Side chains at the interface of a minibinder and a protein adenylyltransferase

The starting design was a 94-residue minibinder that sat against a protein adenylyltransferase using its first helix, two strands and the nearby loops. All of the structures and binding effects described here were predicted by computation, and none was measured.

The target sequence, which may represent a single domain: MRRKEEILSILSKQMPYLKERFSVNYIGLFGSYSRGDQKESSDIDILVEFNRPTFDNYMELIFYLEELFGKKIELVTKKSLNPEIAEYVLEDVIWCEA

The starting binder: LYYNFDAFPTGERDPKSGLSKIRVRVTEIDDPNDPENYISERDFYVYAPDDSPRGLARAAMRVAVEELGITNGAYFLMERDGNRVRFRQLEPIQ

Predicted structure:
């Protein structure tokens, strides 16, 4: 089971590809993995902002990250984030450095 | 106005192409917190290489883009539940 530091390191190394292929502007880790209370069954929760938020970029990024990490990815944007929890998500988020 | 796209495997394959037949249900909704009280519901059938979660997601995306002209995926949350993939809209599209 990976910890947040490993996940962020992997994402950071991928950032040039994520930016070019999927139009990623910012990407960050939140939820149980960012808090360090994840379980083996936990999905990896990712918050993303796209420069070009096409369906293809959104959908294909999910499956790319799932293949990369071997775990189910929950990928959200600010527009698809449940407003009732948005404040908590933004407090938890750890943005990946370019 | 809000849309949900639900993709379901039918279990059928096109014998010529070998592609999986997938049902995509489009639900037009006035209130995303009350999706049971929807405005309309339409089924589309599309063919995809398989009925894996990725195949279901591609089928739903194809319907959103090709039939409804909805190109911005950032408005949607992709959810998976057993044999279904859903794109659920939480904010109005401008």
């Amino acid at each position: 089971m990976r910890r947040k530091e490993e996940i962020l390191s992997i994402l950071s190394k991928q950032m040039p590809y994520l930016k070019e292929r999927f139009s990623v502007n910012y990407i960050g880790l939140f939820g149980s993995y960012s808090r360090g209370d994840q379980k083996e069954s936990s999905d990896i929760d990712i918050l993303v902002e796209f420069n070009r938020p096409t369906f293809d970029n959104y959908m294909e990024l999910i499956f790319y990250l799932e293949e990369l990490f071997g775990k189910k990815i929950e990928l959200v944007t600010k527009k698809s984030l449940n407003p009732e929890i948005a404040e908590y998500v933004l407090e938890d988020v750890i943005w990946c450095e370019a | 106005l809000y849309y949900n796209f639900d993709a379901f495997p039918t279990g059928e394959r096109d014998p010529k192409s070998g592609l999986s037949k997938i049902r995509v249900r489009v639900t037009e909704i006035d209130d995303p917190n009350d999706p049971e009280n929807y405005i309309s519901e339409r089924d589309f059938y599309v063919y995809a290489p398989d009925d894996s979660p990725r195949g279901l997601a591609r089928a739903a995306m194809r319907v959103a883009v090709e039939e409804l002209g909805i190109t911005n995926g950032a408005y949607f949350l992709m959810e998976r539940d057993g044999n279904r993939v859903r794109f659920r809209q939480l904010e109005p599209i401008q």

The binder's helix lay across a hydrophobic patch formed by target F55, M59 and F63, while binder R54 and R58 paired with target E60. The following loop, binder residues 71 to 75, made backbone hydrogen bonds to target P53, F55 and T77. The binder's fourth and fifth strands covered target Y58, and its tail reached target K79 and S80. Each step mutated the current lead, meaning the best design so far, and was compared with it.

The first step was V65Y, at a helix valine that only grazed target F55. Predicted affinity stayed about level, and the mutation was not kept. The tyrosine found no lasting contact with the target, which suggested that this position lay at the margin of the interface.

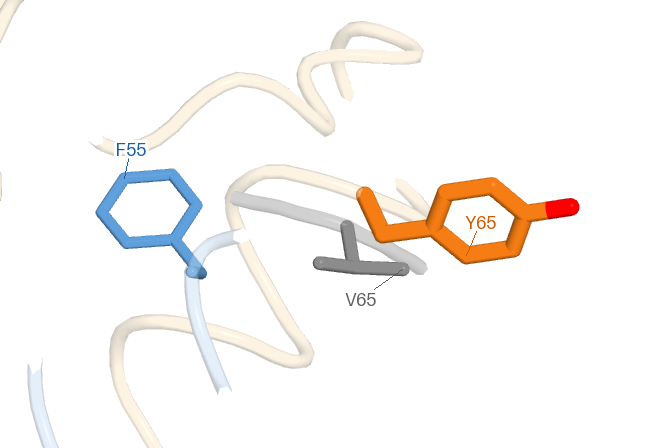
V65Y beside target F55, with the old side chain in gray, the new one in orange and the target in blue. In every panel, a dashed line is a polar contact in that particular model; a bond that most other predictions lack is treated as absent in the text.

Next came L77S and M78L in the fourth strand. Binder L77 lightly touched target Y58, L75, V76 and S80, while M78 rested on target Y58, I62 and F63 and hydrogen-bonded to Y58 through its backbone. Predicted affinity fell sharply. The leucine kept the methionine's partners, but the serine merely brushed Y58. Lost bulk at 77 or a poorer fit of the branched leucine at 78 could have been responsible.

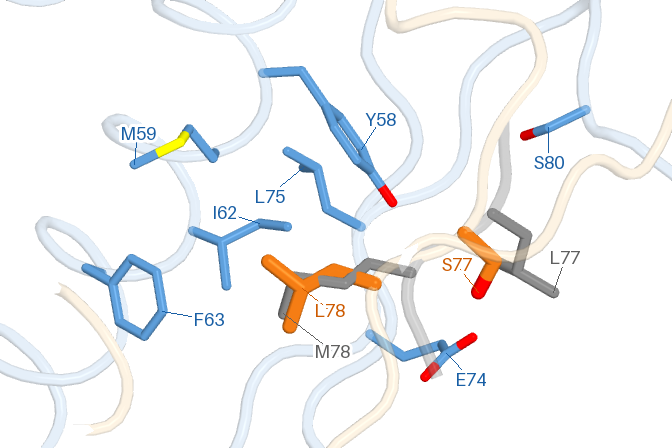
L77S and M78L with target residues including Y58, I62, F63 and L75.

G73W replaced a loop glycine whose backbone hydrogen-bonded to that of target P53. The mutation was predicted to diminish binding greatly. The tryptophan reached target F55, but the backbone bond disappeared, and binder A57 and M61 lost some of their contacts. The large ring probably needed more room than the site offered and disturbed the seating of the helix.

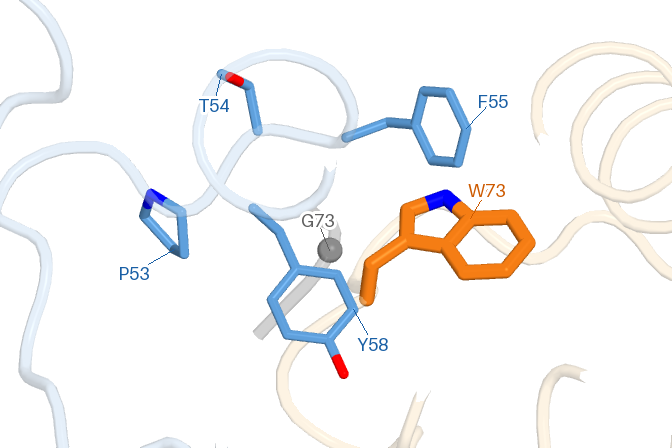
G73W with target P53, T54, F55 and Y58.

The following step paired V65S, at the valine near target F55, with N72T, at a loop asparagine that leaned on target P53. Predicted affinity fell. The serine made no stable contact, the threonine hydrogen-bonded to the P53 backbone, and binder A74 lost its packing against target T77. A shift in the loop was a plausible cause, although the two mutations were not separated.

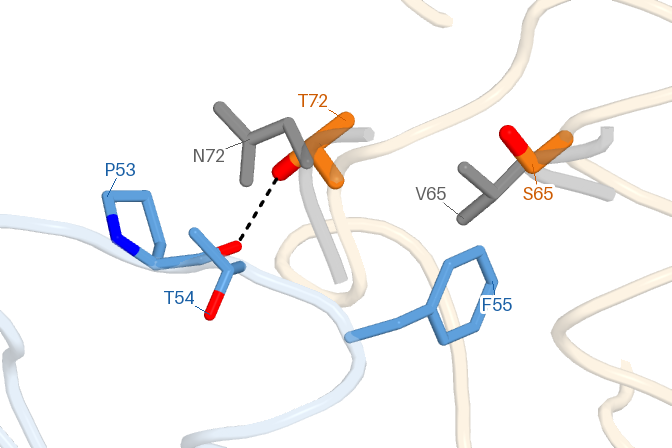
V65S and N72T with target P53, T54 and F55.

A57V and G73N changed a helix alanine nestled against target M59 and F63, along with the glycine bonded to target P53. Predicted affinity dropped steeply. The binder could not be placed on the target with confidence, so there were no new contacts to interpret. Both mutations enlarged small residues close to the target, making crowding one possibility.

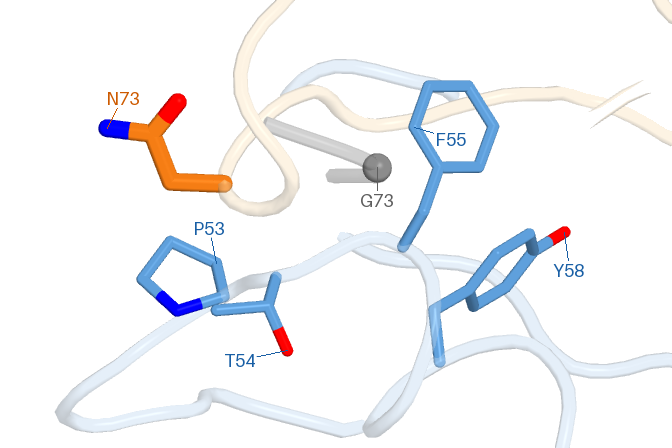
G73N laid onto the earlier design's pose, with target P53, T54, F55 and Y58.

Another step combined A74G and R80L. Binder A74 sat against target P53 and T77. Binder R80 formed a salt bridge with target E66, bonded to the backbone of target I73 and lay against the like-charged target K72. The pair was predicted to diminish binding severely. Only backbone hydrogen bonds remained at these positions, from the glycine to P53 and T77 and from the leucine to K72. Losing the alanine's packing and losing the arginine's charge pair may both have mattered.

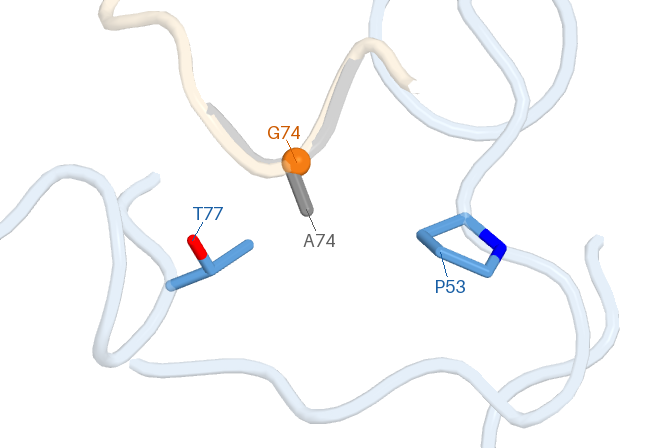
A74G with target P53 and T77.

R54L and G73L altered the helix arginine that paired with target E60 and lay on F63, together with the glycine next to target P53. There was a large fall in predicted affinity, and no reliable bound arrangement emerged. Leucine could not supply the salt bridge at 54, and at 73 it may have been too bulky, but neither explanation could be checked against contacts.

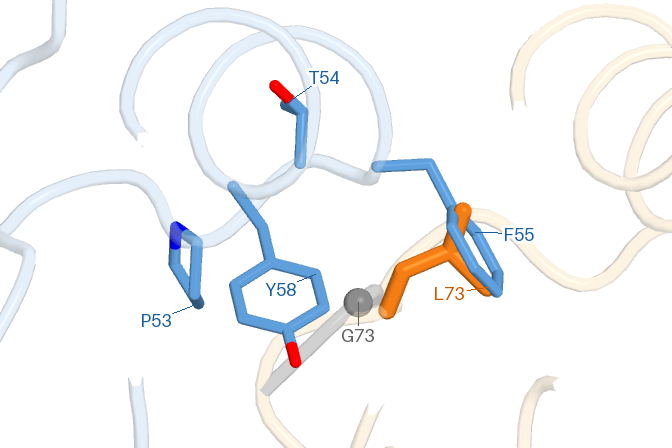
G73L laid onto the earlier design's pose, with target P53, T54, F55 and Y58.

P53V changed the binder's own proline 53, which skimmed target F63, and R80A accompanied it at the arginine paired with target E66. Together they were predicted to diminish binding. The valine settled against F63, while the alanine offered only a backbone hydrogen bond to target K72. The added hydrophobic contact apparently did not make up for the missing arginine, though removing the proline could have had its own cost.

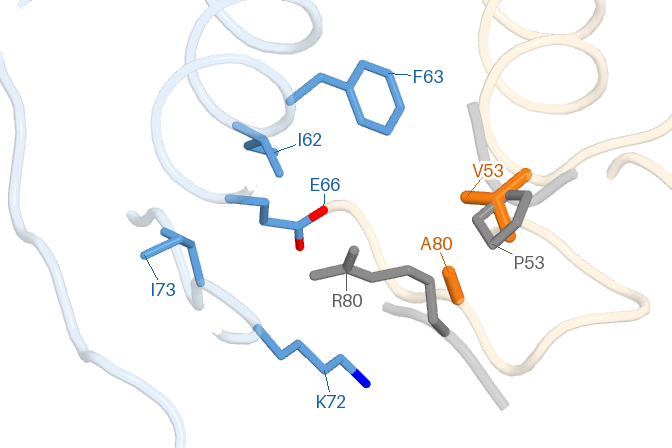
P53V and R80A with target I62, F63, E66, K72 and I73.

L77V acted alone on the strand leucine that lightly touched target Y58, L75, V76 and S80. Predicted affinity went down. The valine still brushed Y58 and S80 but no longer reached L75 or V76, and a new contact between binder F87 and target M59 did not compensate. Valine generally suits a strand, so its shorter reach was the likelier problem.

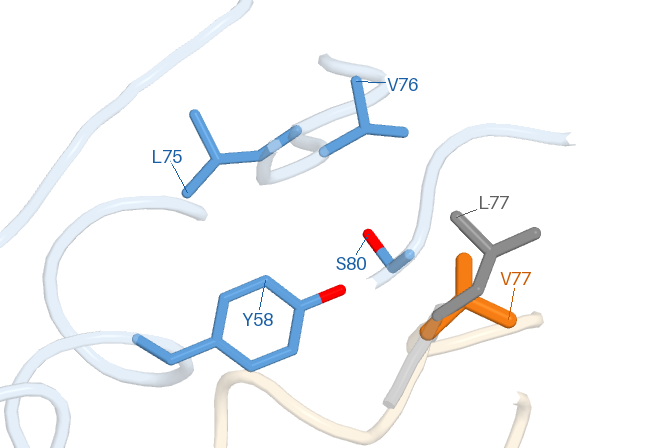
L77V with target Y58, L75, V76 and S80.

A74R put an arginine where the loop alanine met target P53 and T77. It was predicted to diminish binding substantially. Yet the arginine kept those partners and added target K79, which also gained a salt bridge to binder E91. The contacts did not explain the result, although a long, positive side chain beside a lysine may have been costly.

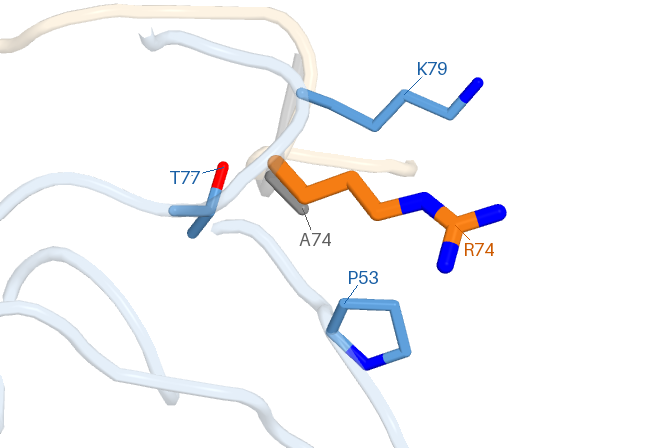
A74R with target P53, T77 and K79.

Y75Q and F87V exchanged two aromatic residues, the loop tyrosine resting on target K79 and the fifth-strand phenylalanine covering target F55 and Y58. Predicted affinity fell a long way. The model gave no trustworthy placement of the binder, so the loss of broad ring surfaces was only a tentative explanation, and it could not be assigned to either position.

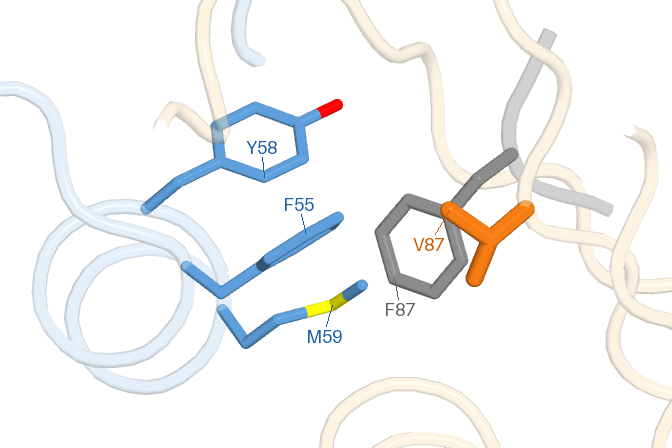
F87V with target F55, Y58 and M59.

E91Q, still made on the starting design, swapped acid for amide at a tail glutamate lying against target K79. Predicted affinity rose, and this variant became the current lead. The glutamine lay against target S80, while binder A74 gained packing with K79 and a backbone hydrogen bond with S80. Binder F76 lost its backbone bond to target Y58. The neutral side chain may have let the tail and loop settle more favorably around this stretch of the target.

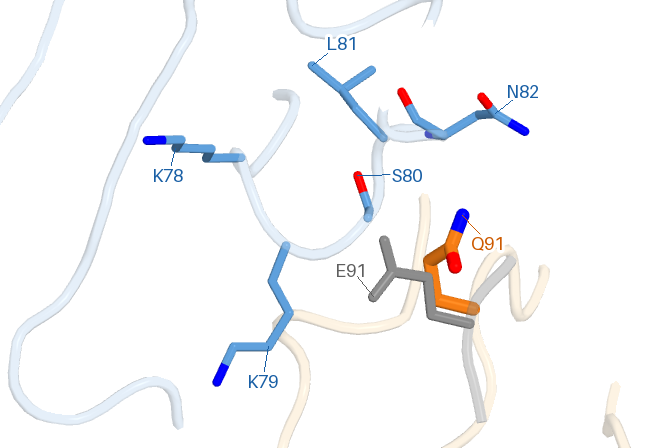
E91Q with target K78, K79, S80, L81 and N82.

With Q91 carried forward, N72V replaced the asparagine leaning on target P53. The result was a steep fall in predicted affinity. The valine still touched P53, and the contacts gave no clear reason for the loss. Both valine and the earlier threonine branch close to the backbone, so they may have resisted a loop shape that asparagine adopted easily.

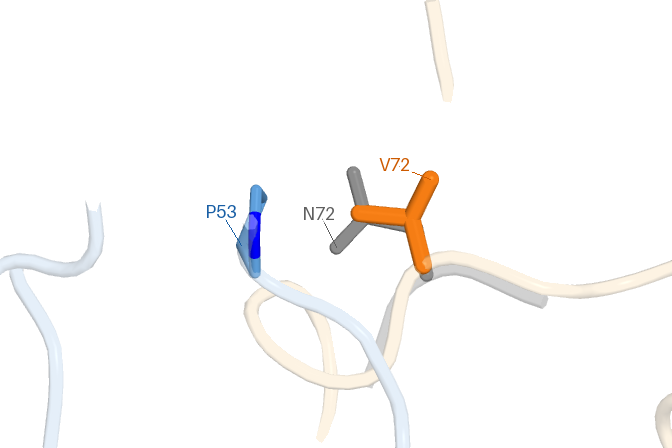
N72V with target P53.

Y75D placed an aspartate where the tyrosine rested on target K79. This was predicted to diminish binding greatly. The aspartate formed a salt bridge with K79, but binder A74 lost its packing against target P53 and K79, and binder A57 lost target M59. A charge pair exposed to water often contributes little, and here it seemed a poor substitute for a ring that could lie along the lysine and support the loop.

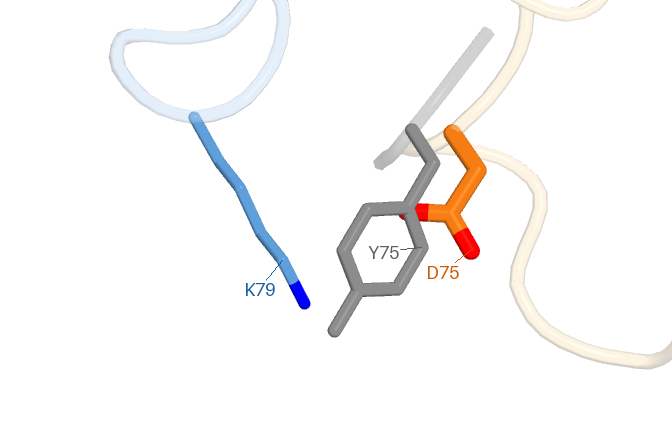
Y75D with target K79.

G73A and L77R then changed the glycine bonded to target P53 and the leucine that, in the current lead, grazed target Y58, E74, L75 and V76. The pair was predicted to boost binding strongly, and both mutations joined Q91 in the current lead. The alanine preserved the P53 backbone bond and set its methyl group against target F55 and Y58. The arginine formed a salt bridge with E74, lay along V76 and hydrogen-bonded to target S80. Elsewhere, binder Q91 gained target L81, while binder T71 lost its backbone bond to F55. A methyl group plausibly filled a space too small for the larger replacements, and arginine had the length and charge to engage a site that leucine only skimmed. Neither mutation was tried alone, so their shares of the gain remained unknown.

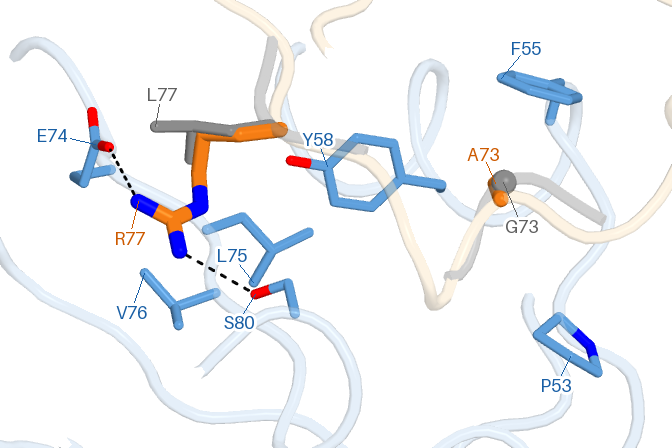
G73A and L77R with target P53, F55, Y58, E74, L75, V76 and S80.

R58K exchanged positive residues in the helix, where the arginine now paired with target D56 and E60 and lay on M59. Predicted affinity was essentially unchanged, and the current lead kept its arginine. The lysine held the M59 contact but formed neither salt bridge, implying that these particular charge pairs added little.

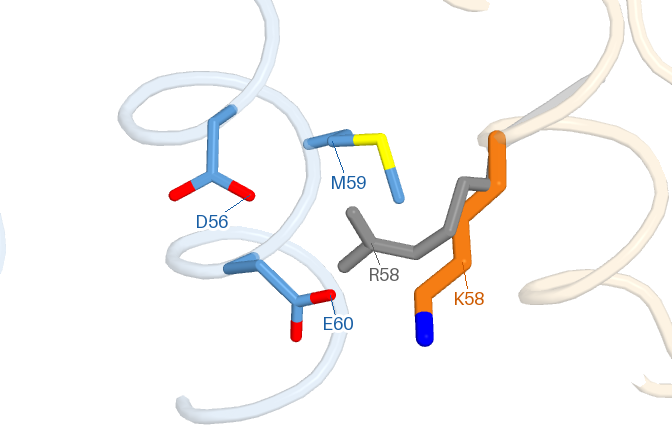
R58K with target D56, M59 and E60.

R54E and R80A replaced two arginines, the first engaging target E60 and F63 and the second paired with target E66. Predicted affinity fell heavily. The glutamate still touched F63 and the alanine only brushed target K72, leaving both salt bridges broken. The fall was larger than in the earlier step containing R80A, consistent with repulsion between the new glutamate and target E60, although the accompanying mutations and the current lead differed.

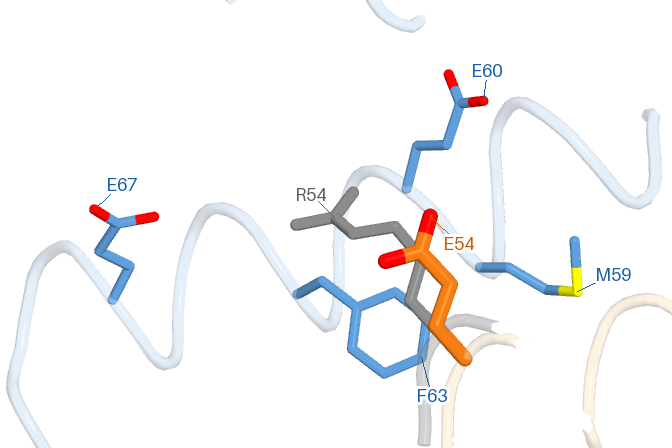
R54E with target M59, E60, F63 and E67.

Q91Y introduced a ring at the tail glutamine, which by then touched target K79, S80, L81 and N82. It was predicted to diminish binding and was not kept. The tyrosine retained those partners, reached target P83 and hydrogen-bonded to the backbones of L81 and N82. Meanwhile, binder R77 moved its hydrogen bond to the backbone of S80, and binder R58 lost target D56. These shifts did not clearly explain the outcome, but added contacts alone were evidently no guarantee of higher predicted affinity.

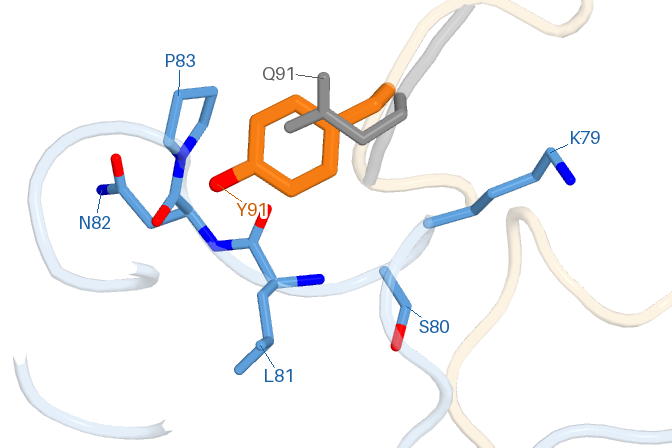
Q91Y with target K79, S80, L81, N82 and P83.

The best design overall carried G73A, L77R and E91Q. Its predicted affinity was far above that of the starting design, and its interface was modelled with confidence.

The final binder: LYYNFDAFPTGERDPKSGLSKIRVRVTEIDDPNDPENYISERDFYVYAPDDSPRGLARAAMRVAVEELGITNAAYFRMERDGNRVRFRQLQPIQ

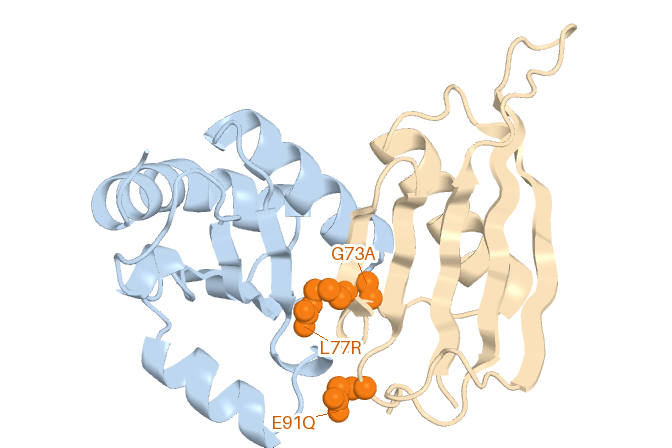
The whole final complex, with the target in pale blue, the binder in pale orange and the side chains changed by G73A, L77R and E91Q as orange spheres.

Taken together, the predictions favored a binder that covered target F55, Y58, M59 and F63 with hydrophobic side chains, supplied here by binder A57, M61, F76, M78 and F87. In the binder's loop they favored asparagine at 72, alanine at 74 and tyrosine at 75. The best combination had a small alanine at 73, which kept the backbone bond to target P53, together with a long, positive arginine at 77 reaching target E74.

Around that core, the predictions favored a neutral glutamine at binder position 91 and, on the evidence of paired mutations, arginines at 54 and 80 facing target E60 and E66. Binder position 58 tolerated lysine, and 65 tolerated tyrosine. The changes to avoid were anything larger than alanine at 73, arginine at 74, branching near the backbone at 72, shorter side chains at 77, loss of the ring at 75 and addition of one at 91, and probably a negative charge facing target E60.